The target is a response regulator transcription factor from Eggerthellaceae.

Target sequence: MSAWKNLSLRRAEPPTQGGQSLETFIDQNLVAYGAARQLSKREAEVLRLVLLGKDNQNIATAMHLAPSTVKVHMHHILQKAERSNRKELIQDFWEFS

Starting antibody Fv, numbered sequentially along each chain: VH: EVQLVESGGGLVQPGGSLRLSCAASGFTISDYKMHWVRQAPGKGLEWVASIRLKYDKISYADSVKGRFTISADTSKNTAYLQMNSLRAEDTAVYYCARQARNFALLGLIRGGMDYWGQGTLVTVSS VL: DIQMTQSPSSLSASVGDRVTITCRASQSIIDFLAWYQQKPGKAPKLLIYSADNLQSGVPSRFSGSRSGTDFTLTISSLQPEDFATYYCQQNFNPPRTFGQGTKVEIK

Backbone model:
Amino acid sequence: MSAWKNLSLRRAEPPTQGGQSLETFIDQNLVAYGAARQLSKREAEVLRLVLLGKDNQNIATAMHLAPSTVKVHMHHILQKAERSNRKELIQDFWEFS
Amino acid sequence: EVQLVESGGGLVQPGGSLRLSCAASGFTISDYKMHWVRQAPGKGLEWVASIRLKYDKISYADSVKGRFTISADTSKNTAYLQMNSLRAEDTAVYYCARQARNFALLGLIRGGMDYWGQGTLVTVSS
Amino acid sequence: DIQMTQSPSSLSASVGDRVTITCRASQSIIDFLAWYQQKPGKAPKLLIYSADNLQSGVPSRFSGSRSGTDFTLTISSLQPEDFATYYCQQNFNPPRTFGQGTKVEIK
Repeated sequence: MSAWKNLSLRRAEPPTQGGQSLETFIDQNLVAYGAARQLSKREAEVLRLVLLGKDNQNIATAMHLAPSTVKVHMHHILQKAERSNRKELIQDFWEFS
Repeated sequence: EVQLVESGGGLVQPGGSLRLSCAASGFTISDYKMHWVRQAPGKGLEWVASIRLKYDKISYADSVKGRFTISADTSKNTAYLQMNSLRAEDTAVYYCARQARNFALLGLIRGGMDYWGQGTLVTVSS
Repeated sequence: DIQMTQSPSSLSASVGDRVTITCRASQSIIDFLAWYQQKPGKAPKLLIYSADNLQSGVPSRFSGSRSGTDFTLTISSLQPEDFATYYCQQNFNPPRTFGQGTKVEIK
């Protein structure tokens, strides 16, 4: 059993060693994506947690930020990626990768 | 109806060049990742190259890197594979294929190659 | 590069048999594996994408599954039209490597 940080609602799969593989895939591609979309270091950190399926409250807790600050980062990421919502942003990353 | 039609195959001497075309209809090639896949006679499938025009992303197999160039012309809705410095081991049927754009929230779904051409034969022989 | 080890390389089976073909990735590829069918002289045909999603128009007797880095294609009741060569392919990272293929022959 592996496979991982299973963020798709299409599969009810438990976390596995594959979570490292998903994180590895994201980390390998996030630097290039962040450069292509001109993301700041903080914005890239927020996006990483979005790609791992964290909601804004979980991101705020993990990054020691106010939830309102996470919302501001999300707005900036969406503007830089030229996307309207979280789903489109995630799709943009996966198609880039 | 989605269709892919390869052309440009033929007999060529080692060290020669050939350009393959993949004419697409029923979809816009700039919306999809496009692939070239080859199959030597009696052998299995080998991925060769891919292009995703929207993101200016191109990838090659190590066996062809530096010799082959994938490109596309959106005005003709056609992908190309320029093959230079051809070798006997490049002898194969060359397929073009489209990658489906299946997606689930958070990106744990990735489509396969849902449409293929019928292939064009390239023979590299003295 | 990610190696895809496919087994068996060939098998003989009768109409109605349950057939399983396995593919092992040399590292985790999540669910980013597809299965293709190829008949002689024809282009490959997509059967399964992302490990276990049936492509539109493919009969329900085909199914896919994943356990870690091991992937399985199952044909629940083999039909005469299923005699072909089957390939797995990872599309996690370039190069998008294929397995060597499994030829399914009539017994």

All structures and binding outcomes here were computed, with no measurements behind them.

## Step 1: VH 52 and VL 92

The VH Arg52→Asn, VL Phe92→Tyr variant showed better predicted binding and became the parent. In CDR-H2, position 52 traded a salt bridge with target Glu95 for a hydrogen bond to its backbone. In CDR-L3, tyrosine kept the contact with target Phe25. The pose shifted, and VH Tyr55, Lys57 and Arg110 gained backbone hydrogen bonds to target Asp92, Phe96 and Ser97, respectively. These may explain the gain, though neither substitution was isolated.

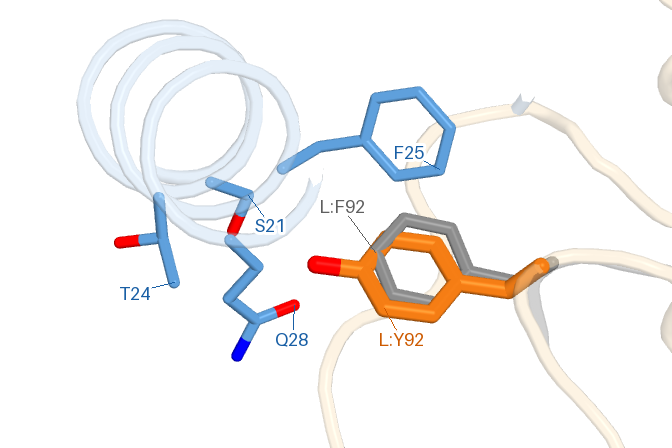
VL Phe92→Tyr near target Ser21 and Phe25, with the old side chain gray, the new one orange and target residues blue. Only one of the repeated predictions is pictured each time, with dashes for its possible hydrogen bonds; the text counts only contacts that most of the models share.

## Step 2: VH 57

VH Lys57→Arg pushed predicted binding upward and was carried forward. Both side chains lay against target Phe96 and hydrogen-bonded to its backbone. Arginine's flat guanidinium group may suit that dual role, but the contacts revealed no difference.

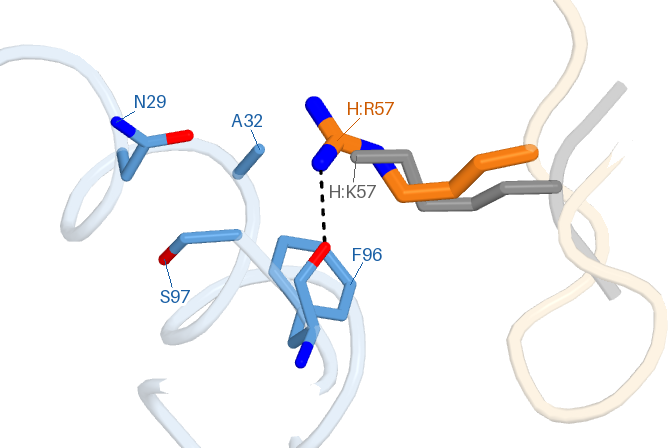
VH Lys57→Arg near target Asn29 and Phe96.

## Step 3: VH 55 and 57

Following VH Tyr55→Lys and Arg57→Gly, the binder was predicted to bind far less tightly than the parent. It could not be placed reliably. Tyr55 had hydrogen-bonded to target Asp92 and rested against Glu95 and Phe96. Removing its ring together with the arginine side chain probably stripped this patch of support.

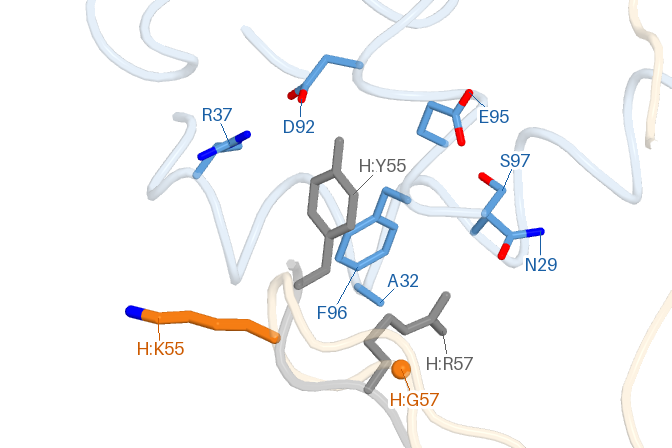
VH Tyr55→Lys and Arg57→Gly, laid onto the parent's pose, near target Asp92, Glu95 and Phe96.

## Step 4: VL 31 and 32

The VL Asp31→Tyr, Phe32→Glu variant showed far poorer predicted binding. Its placement was uncertain. In CDR-L1, Asp31 had only grazed target Asn6, while Phe32 had leaned on target Phe25. Replacing an aromatic contact with a charge was the likelier cause.

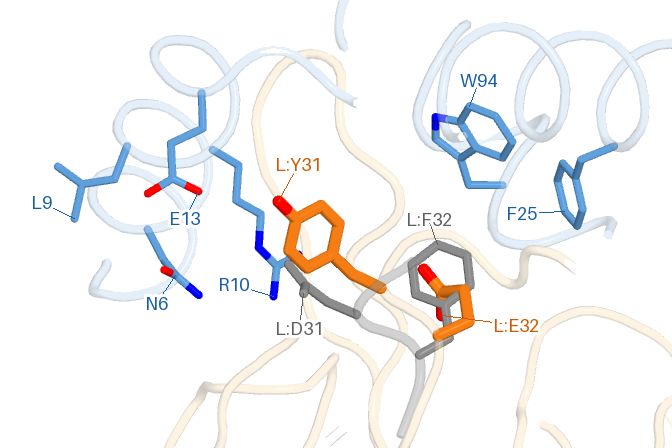
VL Asp31→Tyr and Phe32→Glu near target Asn6 and Phe25.

## Step 5: VL 30 and 91

Together, VL Ile30→Val and Asn91→Asp raised predicted binding, giving a new parent. The smaller valine still touched target Ser21 and Leu22, and position 91 had no stable contact either way. VH Arg101 settled against target Glu95, and VL Tyr92 gained a hydrogen bond to the target Phe25 backbone, suggesting an indirect benefit.

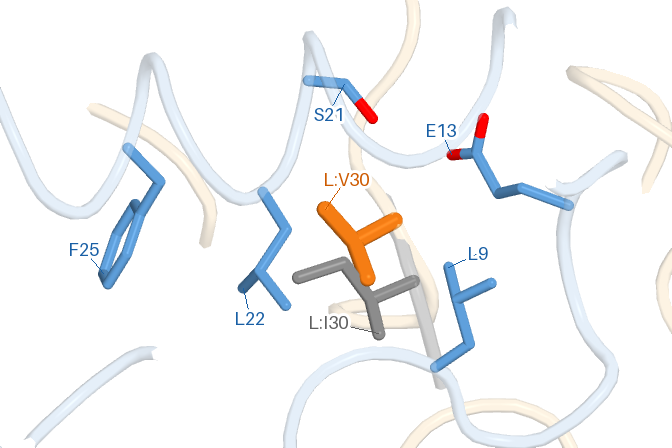
VL Ile30→Val near target Ser21 and Leu22.

## Step 6: VH 52 and VL 50

With VH Asn52→Ser and VL Ser50→Phe, the binder was expected to bind far less tightly. Phenylalanine reached target Leu7 and Arg10, but the shorter serine lost the bond to the target Glu95 backbone. VH Asn102 also lost its bonds to target Gln91 and Trp94. New contacts, including a salt bridge from VH Lys54 to Glu95, apparently could not compensate.

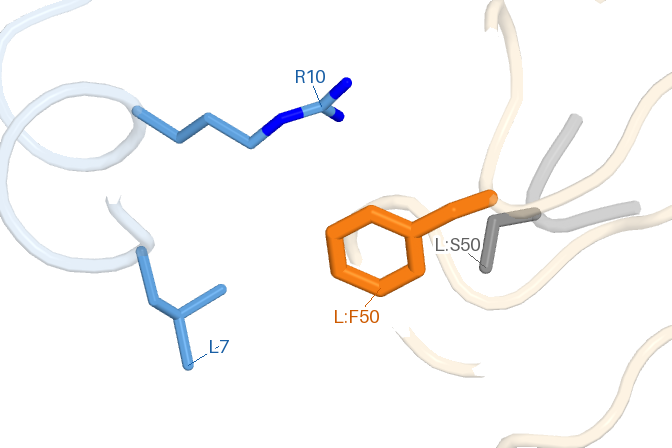
VL Ser50→Phe near target Leu7 and Arg10.

## Step 7: VH 57 and VL 92

The VH Arg57→Ile, VL Tyr92→Met variant showed much poorer modelled binding. Isoleucine still touched target Phe96, and methionine target Phe25. However, neither could reproduce the old hydrogen bonds, from Arg57 to the Phe96 backbone and from Tyr92 to the target Ser21 and Phe25 backbones. Nonpolar contact alone seemed insufficient.

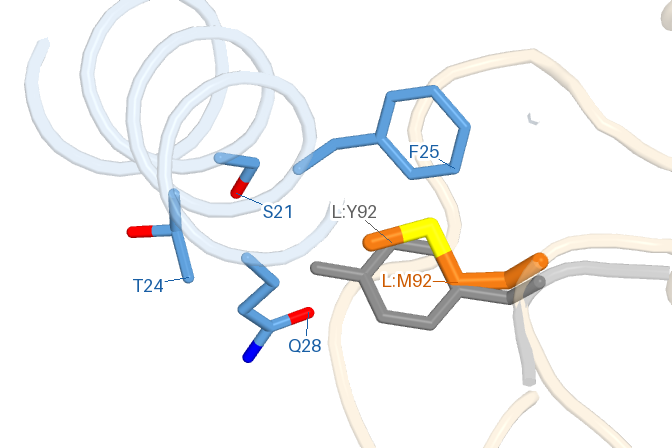
VL Tyr92→Met near target Ser21 and Phe25.

## Step 8: VH 55 and 108

VH Tyr55→Phe with Leu108→His drove predicted binding sharply downward. No dependable pose emerged. Phenylalanine lacked the hydroxyl for bonding to target Asp92, and histidine put a polar ring where the CDR-H3 leucine had met target Trp94. Either could have been responsible.

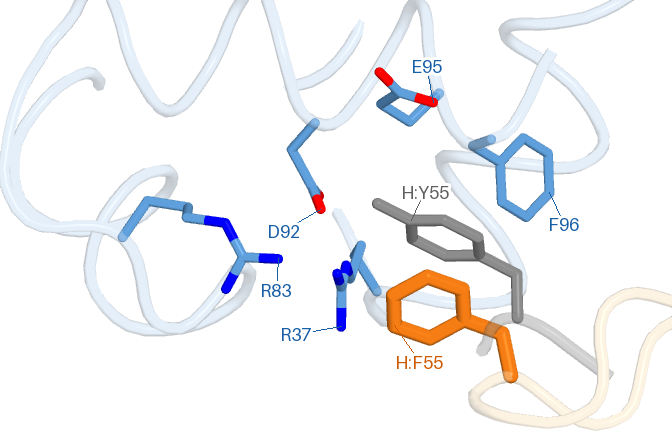
VH Tyr55→Phe, laid onto the parent's pose, near target Asp92, Glu95 and Phe96.

## Step 9: VL 28 and 50

Following VL Ser28→Ile and Ser50→Arg, the binder was predicted to bind less tightly. Isoleucine replaced hydrogen bonds to target Glu13 and Ser21 with simple contact against Ser21, and arginine found no lasting partner. The pose moved, with VH gaining some contacts but losing bonds to target Gln91 and Ser97. A small hydroxyl may suit position 28 better.

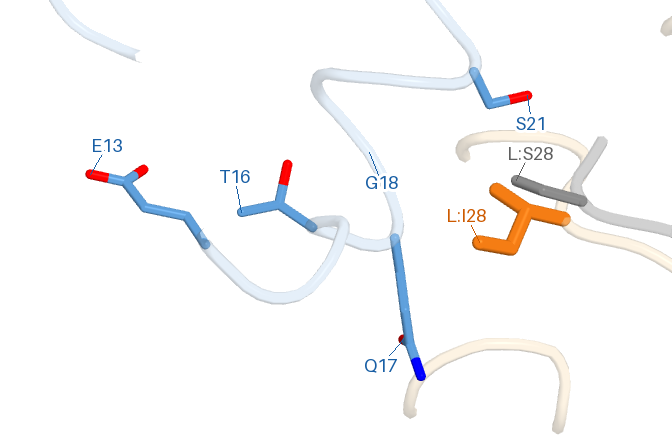
VL Ser28→Ile near target Glu13 and Ser21.

## Step 10: VH 105 and VL 52

The VH Leu105→Tyr, VL Asp52→Glu variant showed essentially unchanged predicted binding, so the parent stayed. Tyrosine touched target Lys87 as leucine had. Glutamate lost aspartate's salt bridge to target Arg10, suggesting that this bridge contributed little.

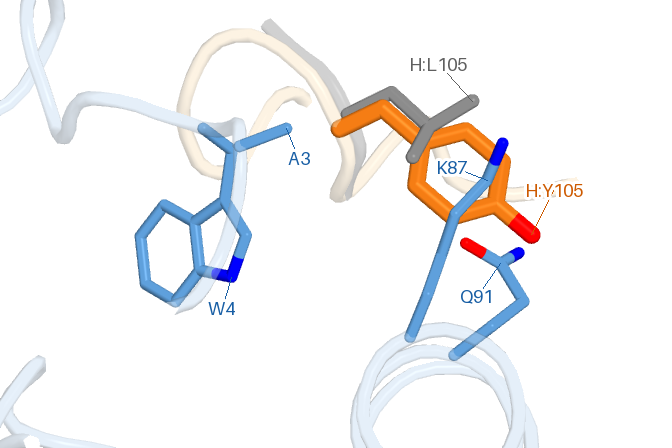
VH Leu105→Tyr near target Lys87 and Gln91.

## Step 11: VL 53

VL Asn53→Ile moved predicted binding almost nowhere and was not kept. Both residues merely brushed target Arg10, so a hydrophobic side chain probably had little to bury at this CDR-L2 position.

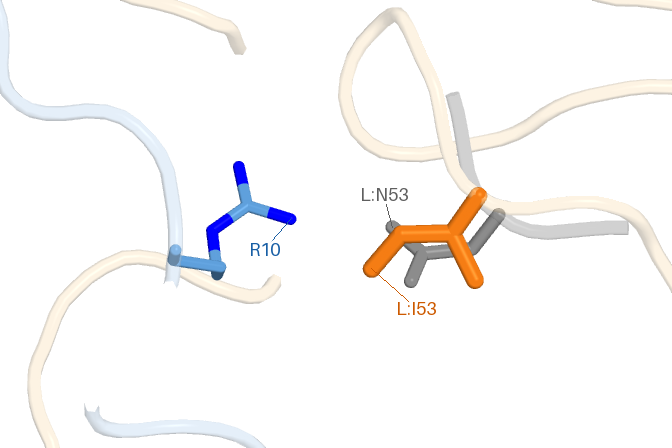
VL Asn53→Ile near target Arg10.

## Step 12: VH 52 and 109

After VH Asn52→Arg and Ile109→Leu, the binder was expected to bind less tightly. Arginine restored the salt bridge with target Glu95 at the expense of the backbone hydrogen bond, while position 109 remained without a stable contact. Despite new bonds to target Asn29 and Ser97 elsewhere, the result echoed step 1: a compact amide seemed to suit position 52 better than a long cation.

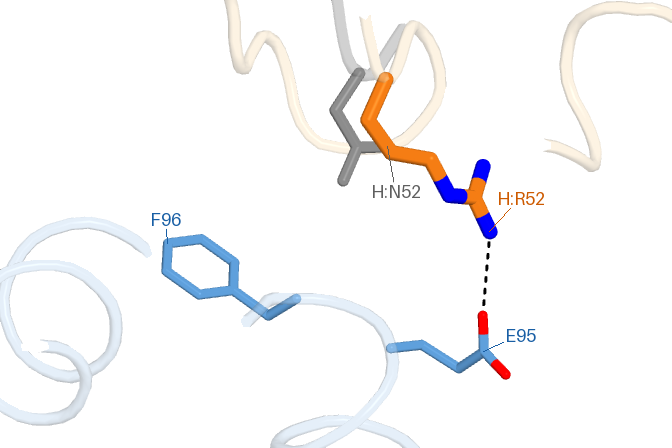
VH Asn52→Arg near target Glu95 and Phe96.

## Step 13: VH 104 and 106

The VH Ala104→Phe, Leu106→His variant showed about the same predicted binding as the parent and was set aside. Alanine had touched target Gln91 and Trp94, bonding to Gln91 through its own backbone, whereas phenylalanine only skimmed them. Histidine met target Asn6, and VH Leu105 left target Lys87. This part of CDR-H3 appeared to tolerate rearrangement.

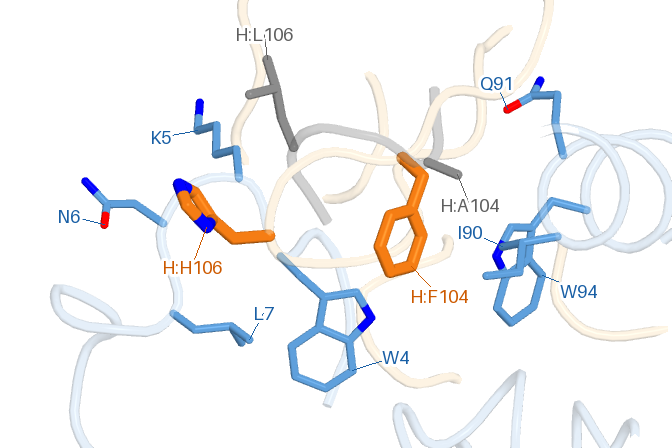
VH Ala104→Phe and Leu106→His near target Asn6, Gln91 and Trp94.

## Step 14: VH 54 and 104

VH Lys54→Arg with Ala104→Val left predicted binding roughly level, and the parent was retained. Arginine kept a positive charge close to target Arg83, so any repulsion presumably remained. Valine still touched target Gln91 and Trp94 but lost the backbone hydrogen bond. Gains elsewhere may have offset this.

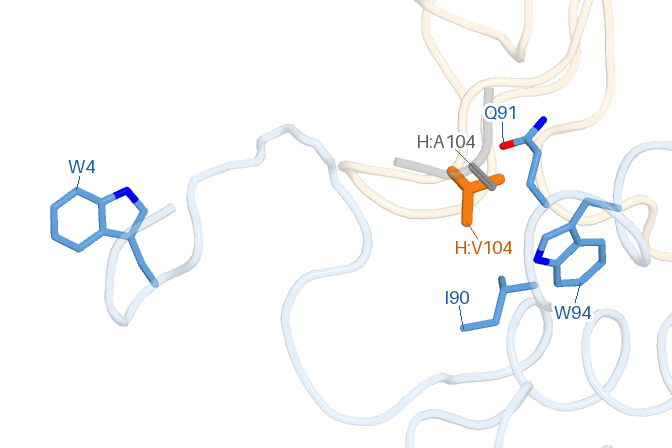
VH Ala104→Val near target Gln91 and Trp94.

## Step 15: VH 103 and 104

Following VH Phe103→Lys and Ala104→Gly, the binder was predicted to bind more tightly and became the parent. Phe103 had scarcely reached target Gln91, and neither new residue held a stable contact. Instead, VH Leu106 settled against target Lys87 and Ile90, and VH Arg57 bonded to target Asn29, although hydrogen bonds to target Phe25, Gln91 and Ser97 were lost. Glycine's flexibility may have let the loop reseat, but its effect was not separated from lysine's.

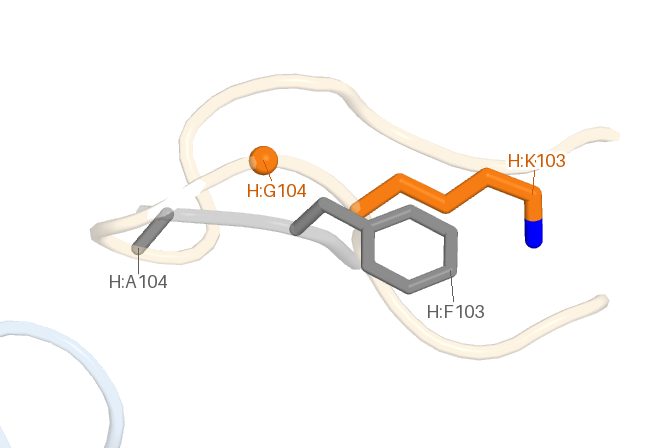
VH Phe103→Lys and Ala104→Gly, with the old binder laid onto the new pose and no target residue close enough to draw.

## Step 16: VH 52 and 57

The VH Asn52→Lys, Arg57→Leu variant showed far poorer predicted binding. The antibody had no well-defined position. Lysine replaced the amide bonded to the target Glu95 backbone, and leucine could not supply arginine's bonds to target Asn29 and Phe96. Two neighbouring anchors were probably disrupted at once.

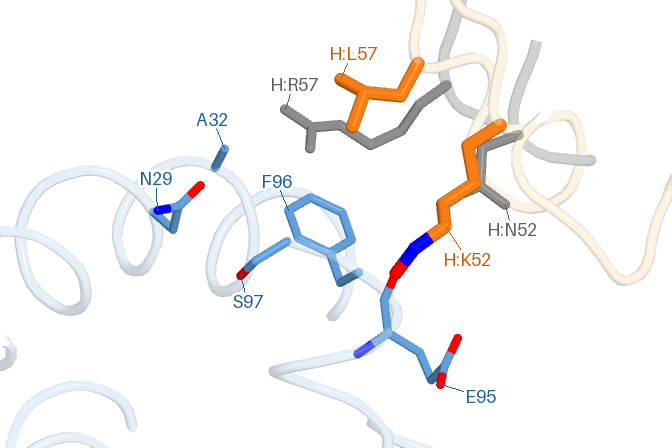
VH Asn52→Lys and Arg57→Leu near target Asn29, Glu95 and Phe96.

## Step 17: VH 57 and 102

VH Arg57→Trp with Asn102→Ile sent predicted binding steeply downward. The complex could not be modelled with confidence. Tryptophan offered bulk but fewer hydrogen-bond donors for target Asn29 and Phe96, and isoleucine removed the amide bonded to the target Trp94 backbone. Both losses plausibly contributed.

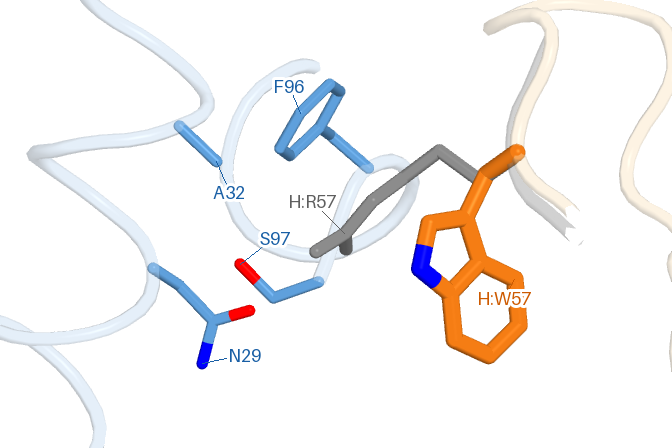
VH Arg57→Trp, laid onto the parent's pose, near target Asn29 and Phe96.

## What the target asks of a binder

The best design came from step 15, with a confidently modelled interface and far better predicted binding than the start. It carried VH Arg52→Asn, Lys57→Arg, Phe103→Lys and Ala104→Gly, plus VL Ile30→Val, Asn91→Asp and Phe92→Tyr.

Final sequence: VH: EVQLVESGGGLVQPGGSLRLSCAASGFTISDYKMHWVRQAPGKGLEWVASINLKYDRISYADSVKGRFTISADTSKNTAYLQMNSLRAEDTAVYYCARQARNKGLLGLIRGGMDYWGQGTLVTVSS VL: DIQMTQSPSSLSASVGDRVTITCRASQSIVDFLAWYQQKPGKAPKLLIYSADNLQSGVPSRFSGSRSGTDFTLTISSLQPEDFATYYCQQDYNPPRTFGQGTKVEIK

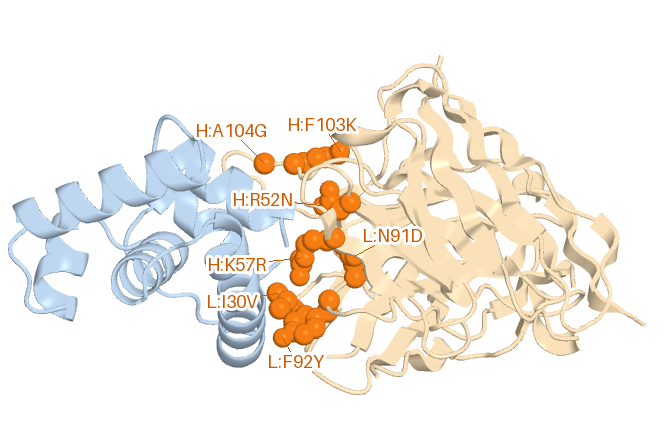
The final complex, with the target pale blue, the binder pale orange and the substituted side chains as orange spheres.

The predictions favored hydrogen-bond donors along the target's C-terminal backbone: VH Asn102 for Trp94, Asn52 for Glu95, Arg57 for Phe96 and Arg110 for Ser97. VH Tyr55 added a ring and a hydroxyl at target Asp92, VH Arg101 paired with Glu95, and VH Leu106 and Leu108 covered Ile90 and Trp94. Around target Ser21, Leu22 and Phe25, the favored VL side chains were a small hydroxyl at 28, a compact hydrophobe at 30 and aromatics at 32 and 92, the latter with a hydroxyl.

Most substitutions came in pairs, so individual preferences remain inferences. Even so, the predictions argued against long cations at VH 52, a charge at VL 32, and trading hydrogen-bonding side chains for nonpolar ones at VH 55, 57 and 102 or VL 28 and 92. They left more freedom at VH 103–106 and VL 52–53.